Researcher: The binder covers a surface of helices and loops on an antitoxin SocA-like Panacea domain-containing protein.

The target sequence is: MHLPSKKSLNFSYPVERGLQRFRELIIYISDKSKDDPDFGSVKLNKILYFADFIAYERFGVPLTGMVYQKLTNGPAPRALLPVRAELIEEGAIRLESVPTFSFVQLRTVALRKAITDLFFADEISLVDEIIADLSGHNATDVSLRSHDLRWKAVQLNDPIPYDFIYLDTNQLTDDDIRRSKELAGEFGWR

The starting minibinder is: MELLRRLEANIIRFRMRKGMPREEAKRSFEEFASRVDRLGNLSEEELLRRIRSFFKSVSEEMARRR

Here is the predicted structure of the unmutated complex.
């Protein structure tokens, strides 16, 4: 028995080599975000979440298909902690605690290049778009507003169905839907 | 009701994603919207419960058709 049935909400999605892709995506995002002073665990989780959910809608299949849950600070993959522990043991990443003015940021630092052969070029382009959108050059409140209903429809600590990518309460036209697929990392659902 | 109108395009796309033909998806949305309108003022909590049930119900029905 595996994961989602065709008869239920899709909290996970079967993806060929999904766990391998998830591991390499953590490394890839961390490497590409090394110069972002705001890159901590919350931003890593947000990038992973958007990558999987937007890929599900845009390409028909998410990048990894992992389970994401609603936590106080945003969506997070359920497997993050055990997978990061494995990557640390393998020497692929390390964690760095960086004091900030009001809290301690936990940064994932890549120690090797990700194996990107697991991904198609358009999948990597999507991840790059999301990283760029959230880097502080493109951040806007629009992305946060576009999660209001999707966020509210899930209880704290519950998994987020992939089909909930369709819960976008921003004003929508046909043009907004097409544009949202290309700008989801920058504005979310507009 | 304004909320449901904002979701119209995405709800139709969701049904089509699950295999429903476009014209049926549009008709099904109109039927759904009419039912919600007849219920009057729903609390946000009740609306969210119905939305979750809706997603589950559509997925189950379309799985049966395959």
């Amino acid at each position: 028995m595996h994961l989602p049935s065709k008869k239920s909400l899709n909290f996970s999605y079967p993806v060929e080599r999904g766990l391998q892709r998830f591991r390499e995506l953590i490394i890839y995002i961390s490497d590409k975000s090394k110069d972002d002073p705001d890159f901590g665990s919350v931003k890593l989780n947000k990038i992973l979440y958007f990558a999987d959910f937007i890929a599900y809608e845009r390409f028909g299949v998410p990048l990894t298909g992992m389970v994401y849950q609603k936590l106080t600070n945003g969506p997070a993959p359920r497997a993050l902690l055990p997978v990061r522990a494995e990557l640390i043991e393998e020497g692929a990443i390390r964690l760095e605690s960086v004091p900030t003015f009001s809290f301690v940021q936990l940064r994932t630092v890549a120690l090797r290049k990700a194996i990107t052969d697991l991904f198609f070029a358009d999948e990597i382009s999507l991840v790059d778009e999301i990283i760029a959108d959230l880097s502080g050059h493109n951040a806007t409140d629009v992305s946060l507003r576009s999660h209001d209903l999707r966020w509210k429809a899930v209880q704290l600590n519950d998994p987020i169905p992939y089909d909930f990518i369709y819960l976008d309460t921003n004003q929508l036209t046909d043009d907004d839907i097409r544009r949202s697929k290309e700008l989801a990392g920058e504005f979310g659902w507009r | 009701m304004e909320l449901l109108r904002r979701l119209e395009a995405n709800i139709i796309r969701f049904r089509m994603r699950k295999g429903m033909p476009r014209e049926e998806a549009k008709r099904s949305f109109e039927e759904f919207a009419s039912r919600v309108d007849r219920l009057g003022n729903l609390s946000e909590e009740e609306l969210l419960r119905r939305i979750r049930s809706f997603f589950k119900s559509v997925s189950e029905e379309m799985a049966r058709r395959r």

How do they meet?

Modeller: Binder helices 1 and 3 converge on the target's D163, Y166 and L167. Nothing here has been made or assayed; structures and outcomes alike are predictions.

Researcher: What does M16E do in the first round?

Modeller: The modelled interface deteriorates sharply. This helix 1 methionine has no stable target contact, yet glutamate leaves the binder without a reliable placement. The contacts don't explain why.

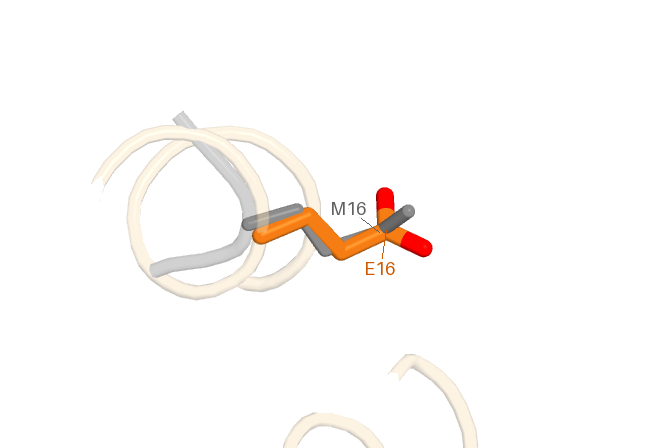
M16E, with no target residue near enough to draw; close-ups show old side chains gray, new ones orange and target residues blue. In every panel, a dashed line is a polar contact in that particular model; some don't hold up in repeat predictions, and the text doesn't count them.

Researcher: And R6Q, K56E and S59N?

Modeller: They come out ahead in the prediction and become the current lead. On helix 3, N59 hydrogen-bonds to target D163 and the S8 backbone, where the shorter serine only grazes those residues. Binder E56 touches target S8 as well as L9, and Q6 still rests against target T169. The new bonds plausibly help, but no edit is isolated.

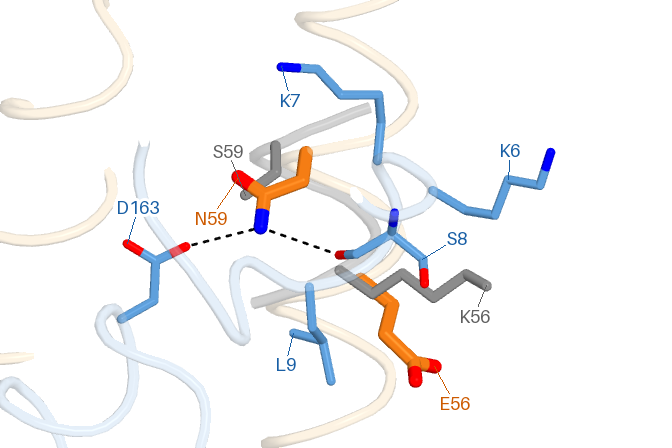
S59N and K56E with target K6, K7, S8, L9 and D163.

Researcher: What about Q6R, R17F and R50E?

Modeller: The set is predicted to be very damaging. At binder position 17, phenylalanine keeps the packing but cannot reproduce arginine's hydrogen bonds to target Y56, G60 and Y166, a possible cause. The binder shifts, its R6 scarcely reaches target T169, and position 50 stays off the interface.

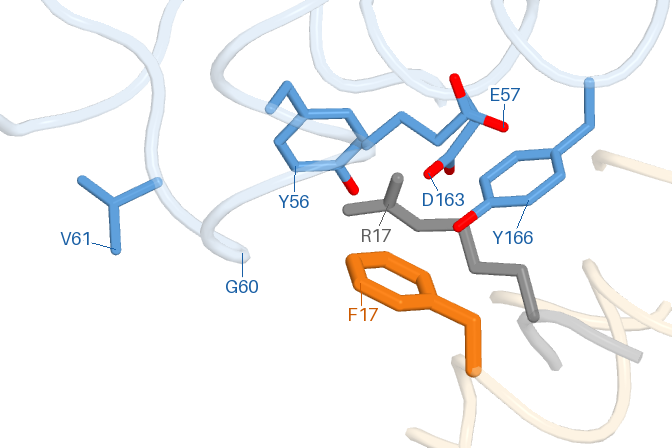
R17F beside target Y56, G60 and Y166.

Researcher: R52I, on helix 3?

Modeller: It falls far behind in the prediction. Arginine lies against target L9 and F164, isoleucine against P4 and F164. The binder moves, and its R17 loses packing and a hydrogen bond with target Y56.

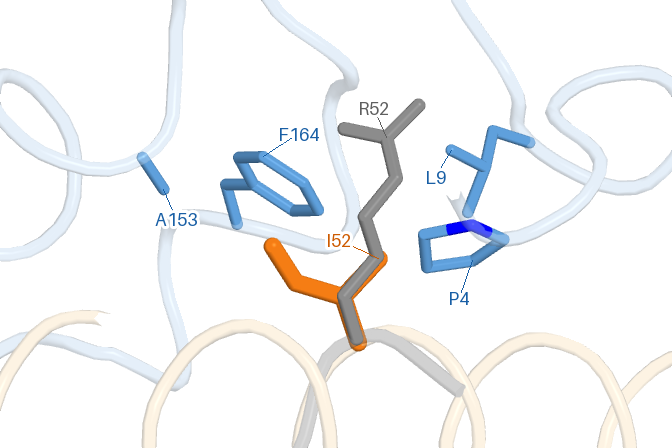
R52I with target P4, L9, A153 and F164, the old binder overlaid on the new pose.

Researcher: R13K, K18M and E56R?

Modeller: The modelled interface deteriorates greatly, leaving no dependable docking. In the current lead, R13 touches target Y166 and L172, K18 pairs with target D163, and E56 meets target S8 and L9. Neutral methionine cannot keep that salt bridge, which may contribute.

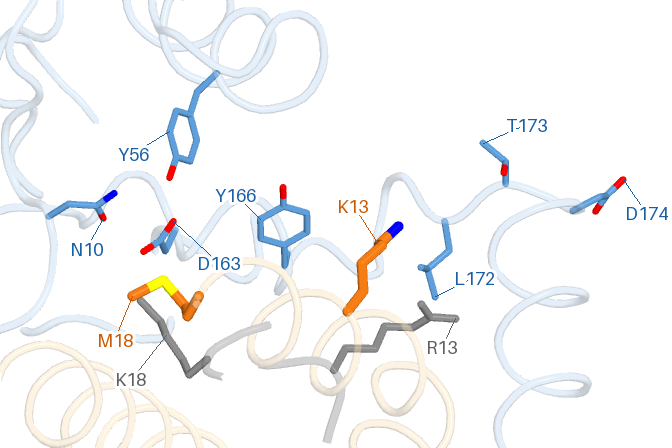
R13K and K18M near target D163, Y166 and L172.

Researcher: How do R17F, F55Y and N59H fare?

Modeller: Far behind in the prediction, with the placement uncertain. Binder positions 17 and 59 both supply hydrogen bonds, while F55 nestles against target D163, F164, Y166 and L167, where an added hydroxyl might fit poorly. The effects can't be separated.

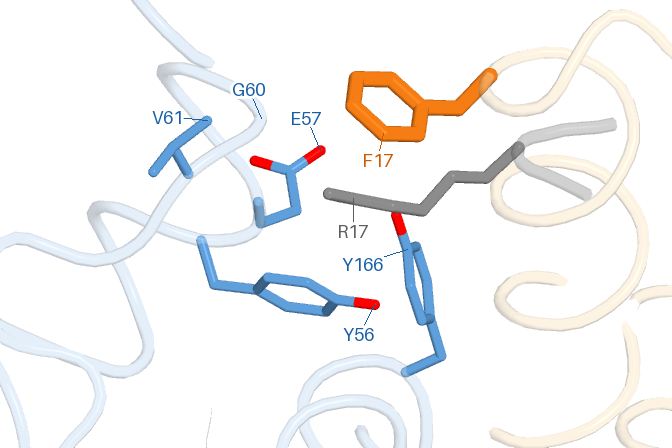
R17F overlaid on the earlier pose, near target Y56, G60 and Y166.

Researcher: N10I, F55N and N59H?

Modeller: These are predicted to be severely damaging, and no clear binding mode emerges. Besides changing N59, they remove the binder's F55 ring and its N10 amide, which hydrogen-bonds to the target backbone at D168 and N170. Isoleucine's side chain cannot do that.

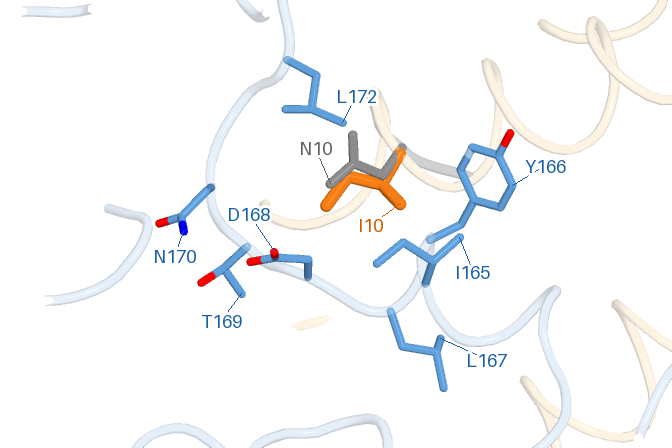
N10I overlaid on the earlier pose, near target Y166, D168 and N170.

Researcher: S34R, on helix 2?

Modeller: It comes out behind in the prediction. Neither side chain steadily touches the target. Binder R17 loses a hydrogen bond to target Y56, but the connection is unclear.

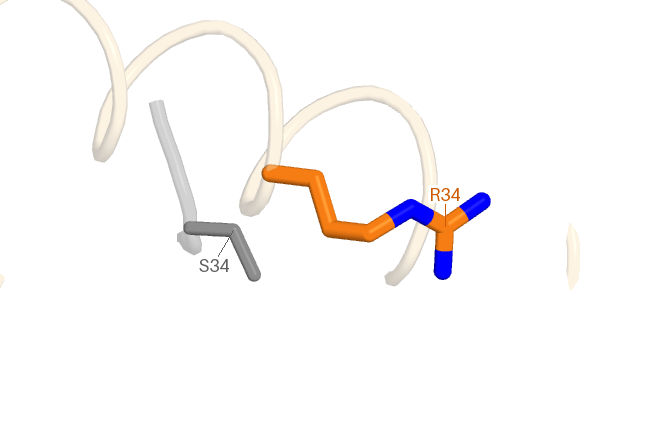
S34R, with no target residue close enough to draw.

Researcher: And R17Q?

Modeller: The modelled interface deteriorates. Glutamine retains only packing against target Y166, giving up the hydrogen bonds and the contact with Y56 and G60. It probably cannot span this patch.

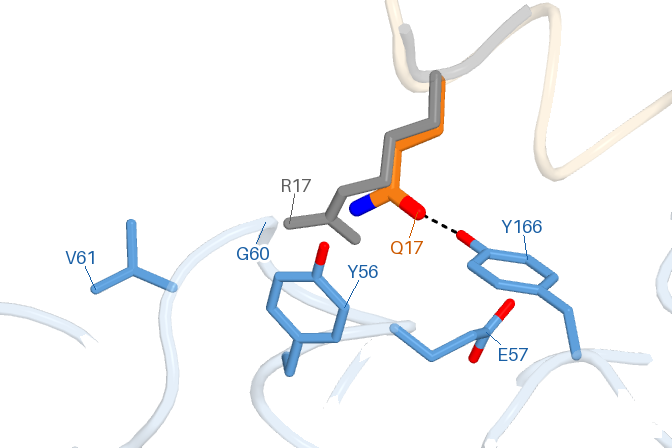
R17Q beside target Y56, G60 and Y166.

Researcher: What of R17K, F55Y and E56W?

Modeller: This round lands far behind in the prediction, without a trustworthy placement. Lysine keeps the charge but lacks arginine's branched hydrogen-bonding group. The other edits add bulk facing target Y166 and L9, so any could be responsible.

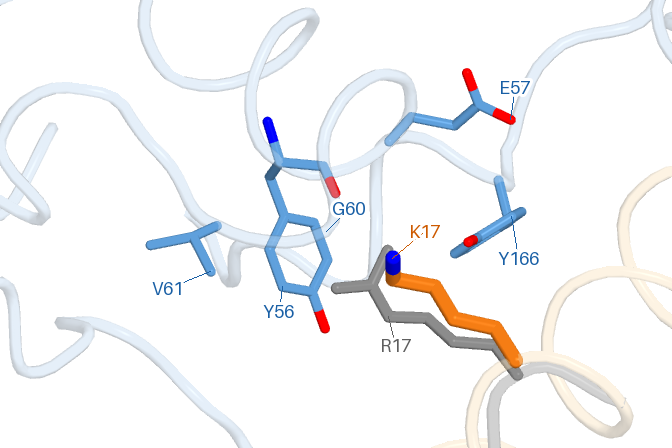
R17K overlaid on the earlier pose, near target Y56, G60 and Y166.

Researcher: R15M, on helix 1?

Modeller: It is predicted to be advantageous and joins the current lead. Neither residue has a lasting target contact, and binder R17 even loses a hydrogen bond to target Y56, so the contacts leave this gain unexplained.

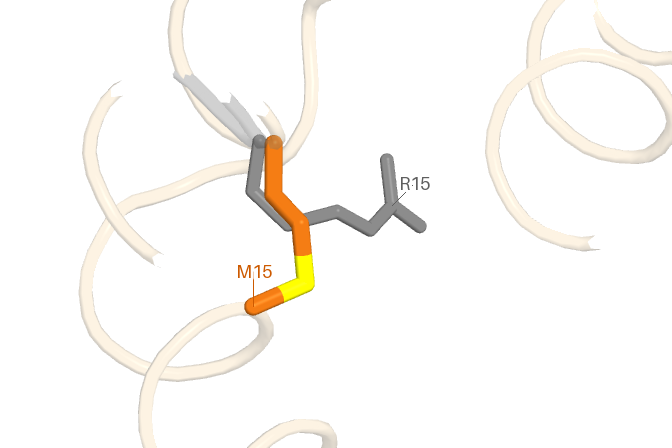
R15M, with no target residue within drawing range.

Researcher: N10M, R13F and E56N?

Modeller: The modelled interface deteriorates badly, with no settled arrangement. The edits replace binder side chains that bond to the target backbone between D168 and L172, and remove R13's salt bridge to target D174. Hydrophobic replacements probably suit these partners poorly, though E56N, beside target L9, may also matter.

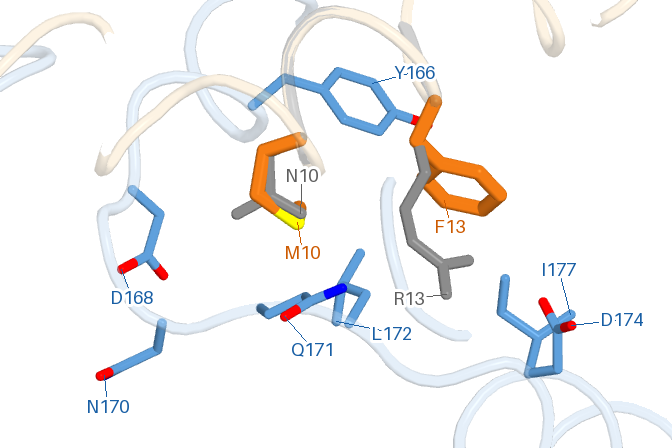
R13F and N10M overlaid on the earlier pose, near target D168, N170, L172 and D174.

Researcher: F14Y, E45P and L48R?

Modeller: They are predicted to be highly damaging, leaving the docking unresolved. Binder F14 lies against target D163 and Y166, and L48 against target K152 and A153. Arginine might repel that lysine, while proline, though outside the interface, could distort helix 3.

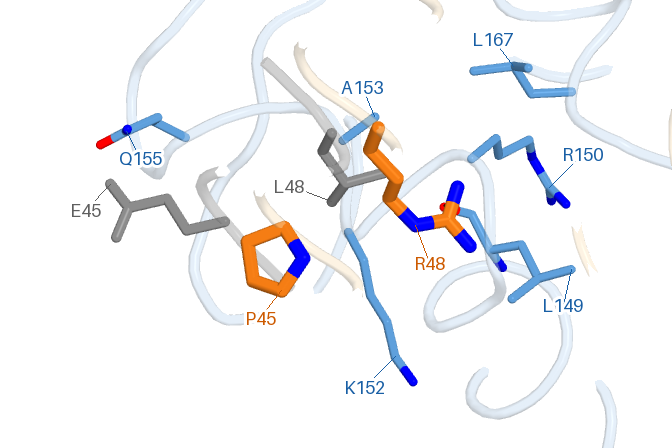
L48R and E45P near target L149, K152 and A153.

Researcher: What happens with R17H?

Modeller: It is predicted to be tolerated, about level with the current lead, which stays. Like arginine, histidine touches target Y56, G60 and Y166 and hydrogen-bonds to Y166 and the G60 backbone. Its polar ring seems an adequate substitute.

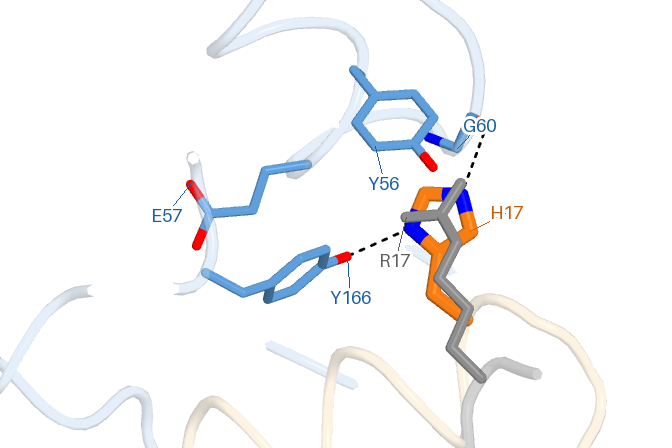
R17H beside target Y56, E57, G60 and Y166.

Researcher: And R17H with R50E and R52I?

Modeller: The modelled interface improves, making this the current lead. H17 bonds as in the previous round, E50 stays off the interface, and I52 keeps target F164 but loses L9. Binder E44 and L48 gain packing against target L149. Since R52I alone fares very poorly in an earlier design, its effect appears to depend on context, and no single edit earns the credit.

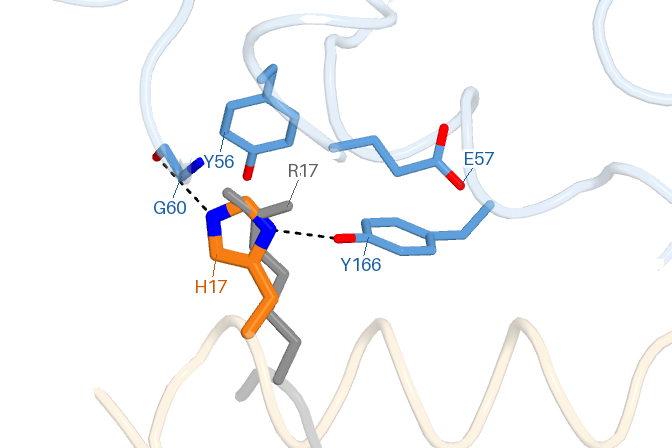
R17H with target Y56, E57, G60 and Y166.

Researcher: H17F, S34R and R35E?

Modeller: They come out behind in the prediction. Phenylalanine preserves the packing but forfeits the hydrogen bonds to target G60 and Y166. The helix 2 positions make no stable target contact, though S34R is unfavorable alone and may share the blame.

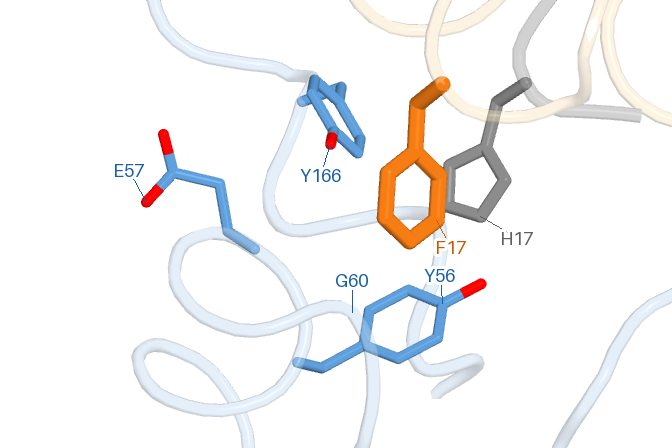
H17F beside target Y56, E57, G60 and Y166.

Researcher: Which design is best overall?

Modeller: The one carrying R6Q, R15M, R17H, R50E, R52I, K56E and S59N. It is far ahead of the start in the prediction, with a confidently modelled interface.

Its sequence is: MELLRQLEANIIRFMMHKGMPREEAKRSFEEFASRVDRLGNLSEEELLREIISFFESVNEEMARRR

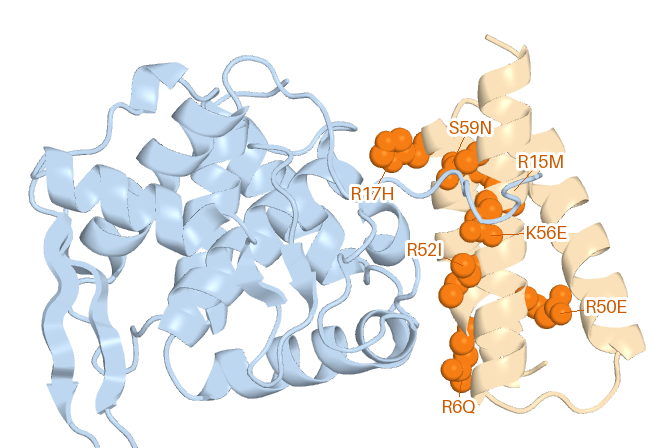
The final complex, target pale blue and binder pale orange, with side chains that differ from the start as orange spheres.

Researcher: So what does this target want from a binder?

Modeller: On helix 1, the predictions favor histidine or arginine at position 17, packing against target Y56 while hydrogen-bonding to G60 and Y166. They also favor keeping the binder's N10 amide for the target's D168 backbone, aromatic F14 against target Y166, and positive R13 and K18 opposite target E57 and D163.

On helix 3, they favor hydrophobic L48, I52 and F55 against target L149, F164 and L167, acidic E44 by target K152, and an amide at 59 linking target S8 and D163. Most of these preferences rest on contacts and grouped edits, so they are tentative.

They disfavor glutamine at binder position 17 and arginine at 34, along with combinations that put phenylalanine or lysine at 17, replace F55, make 10, 13 or 18 hydrophobic, or pair proline at 45 with arginine at 48.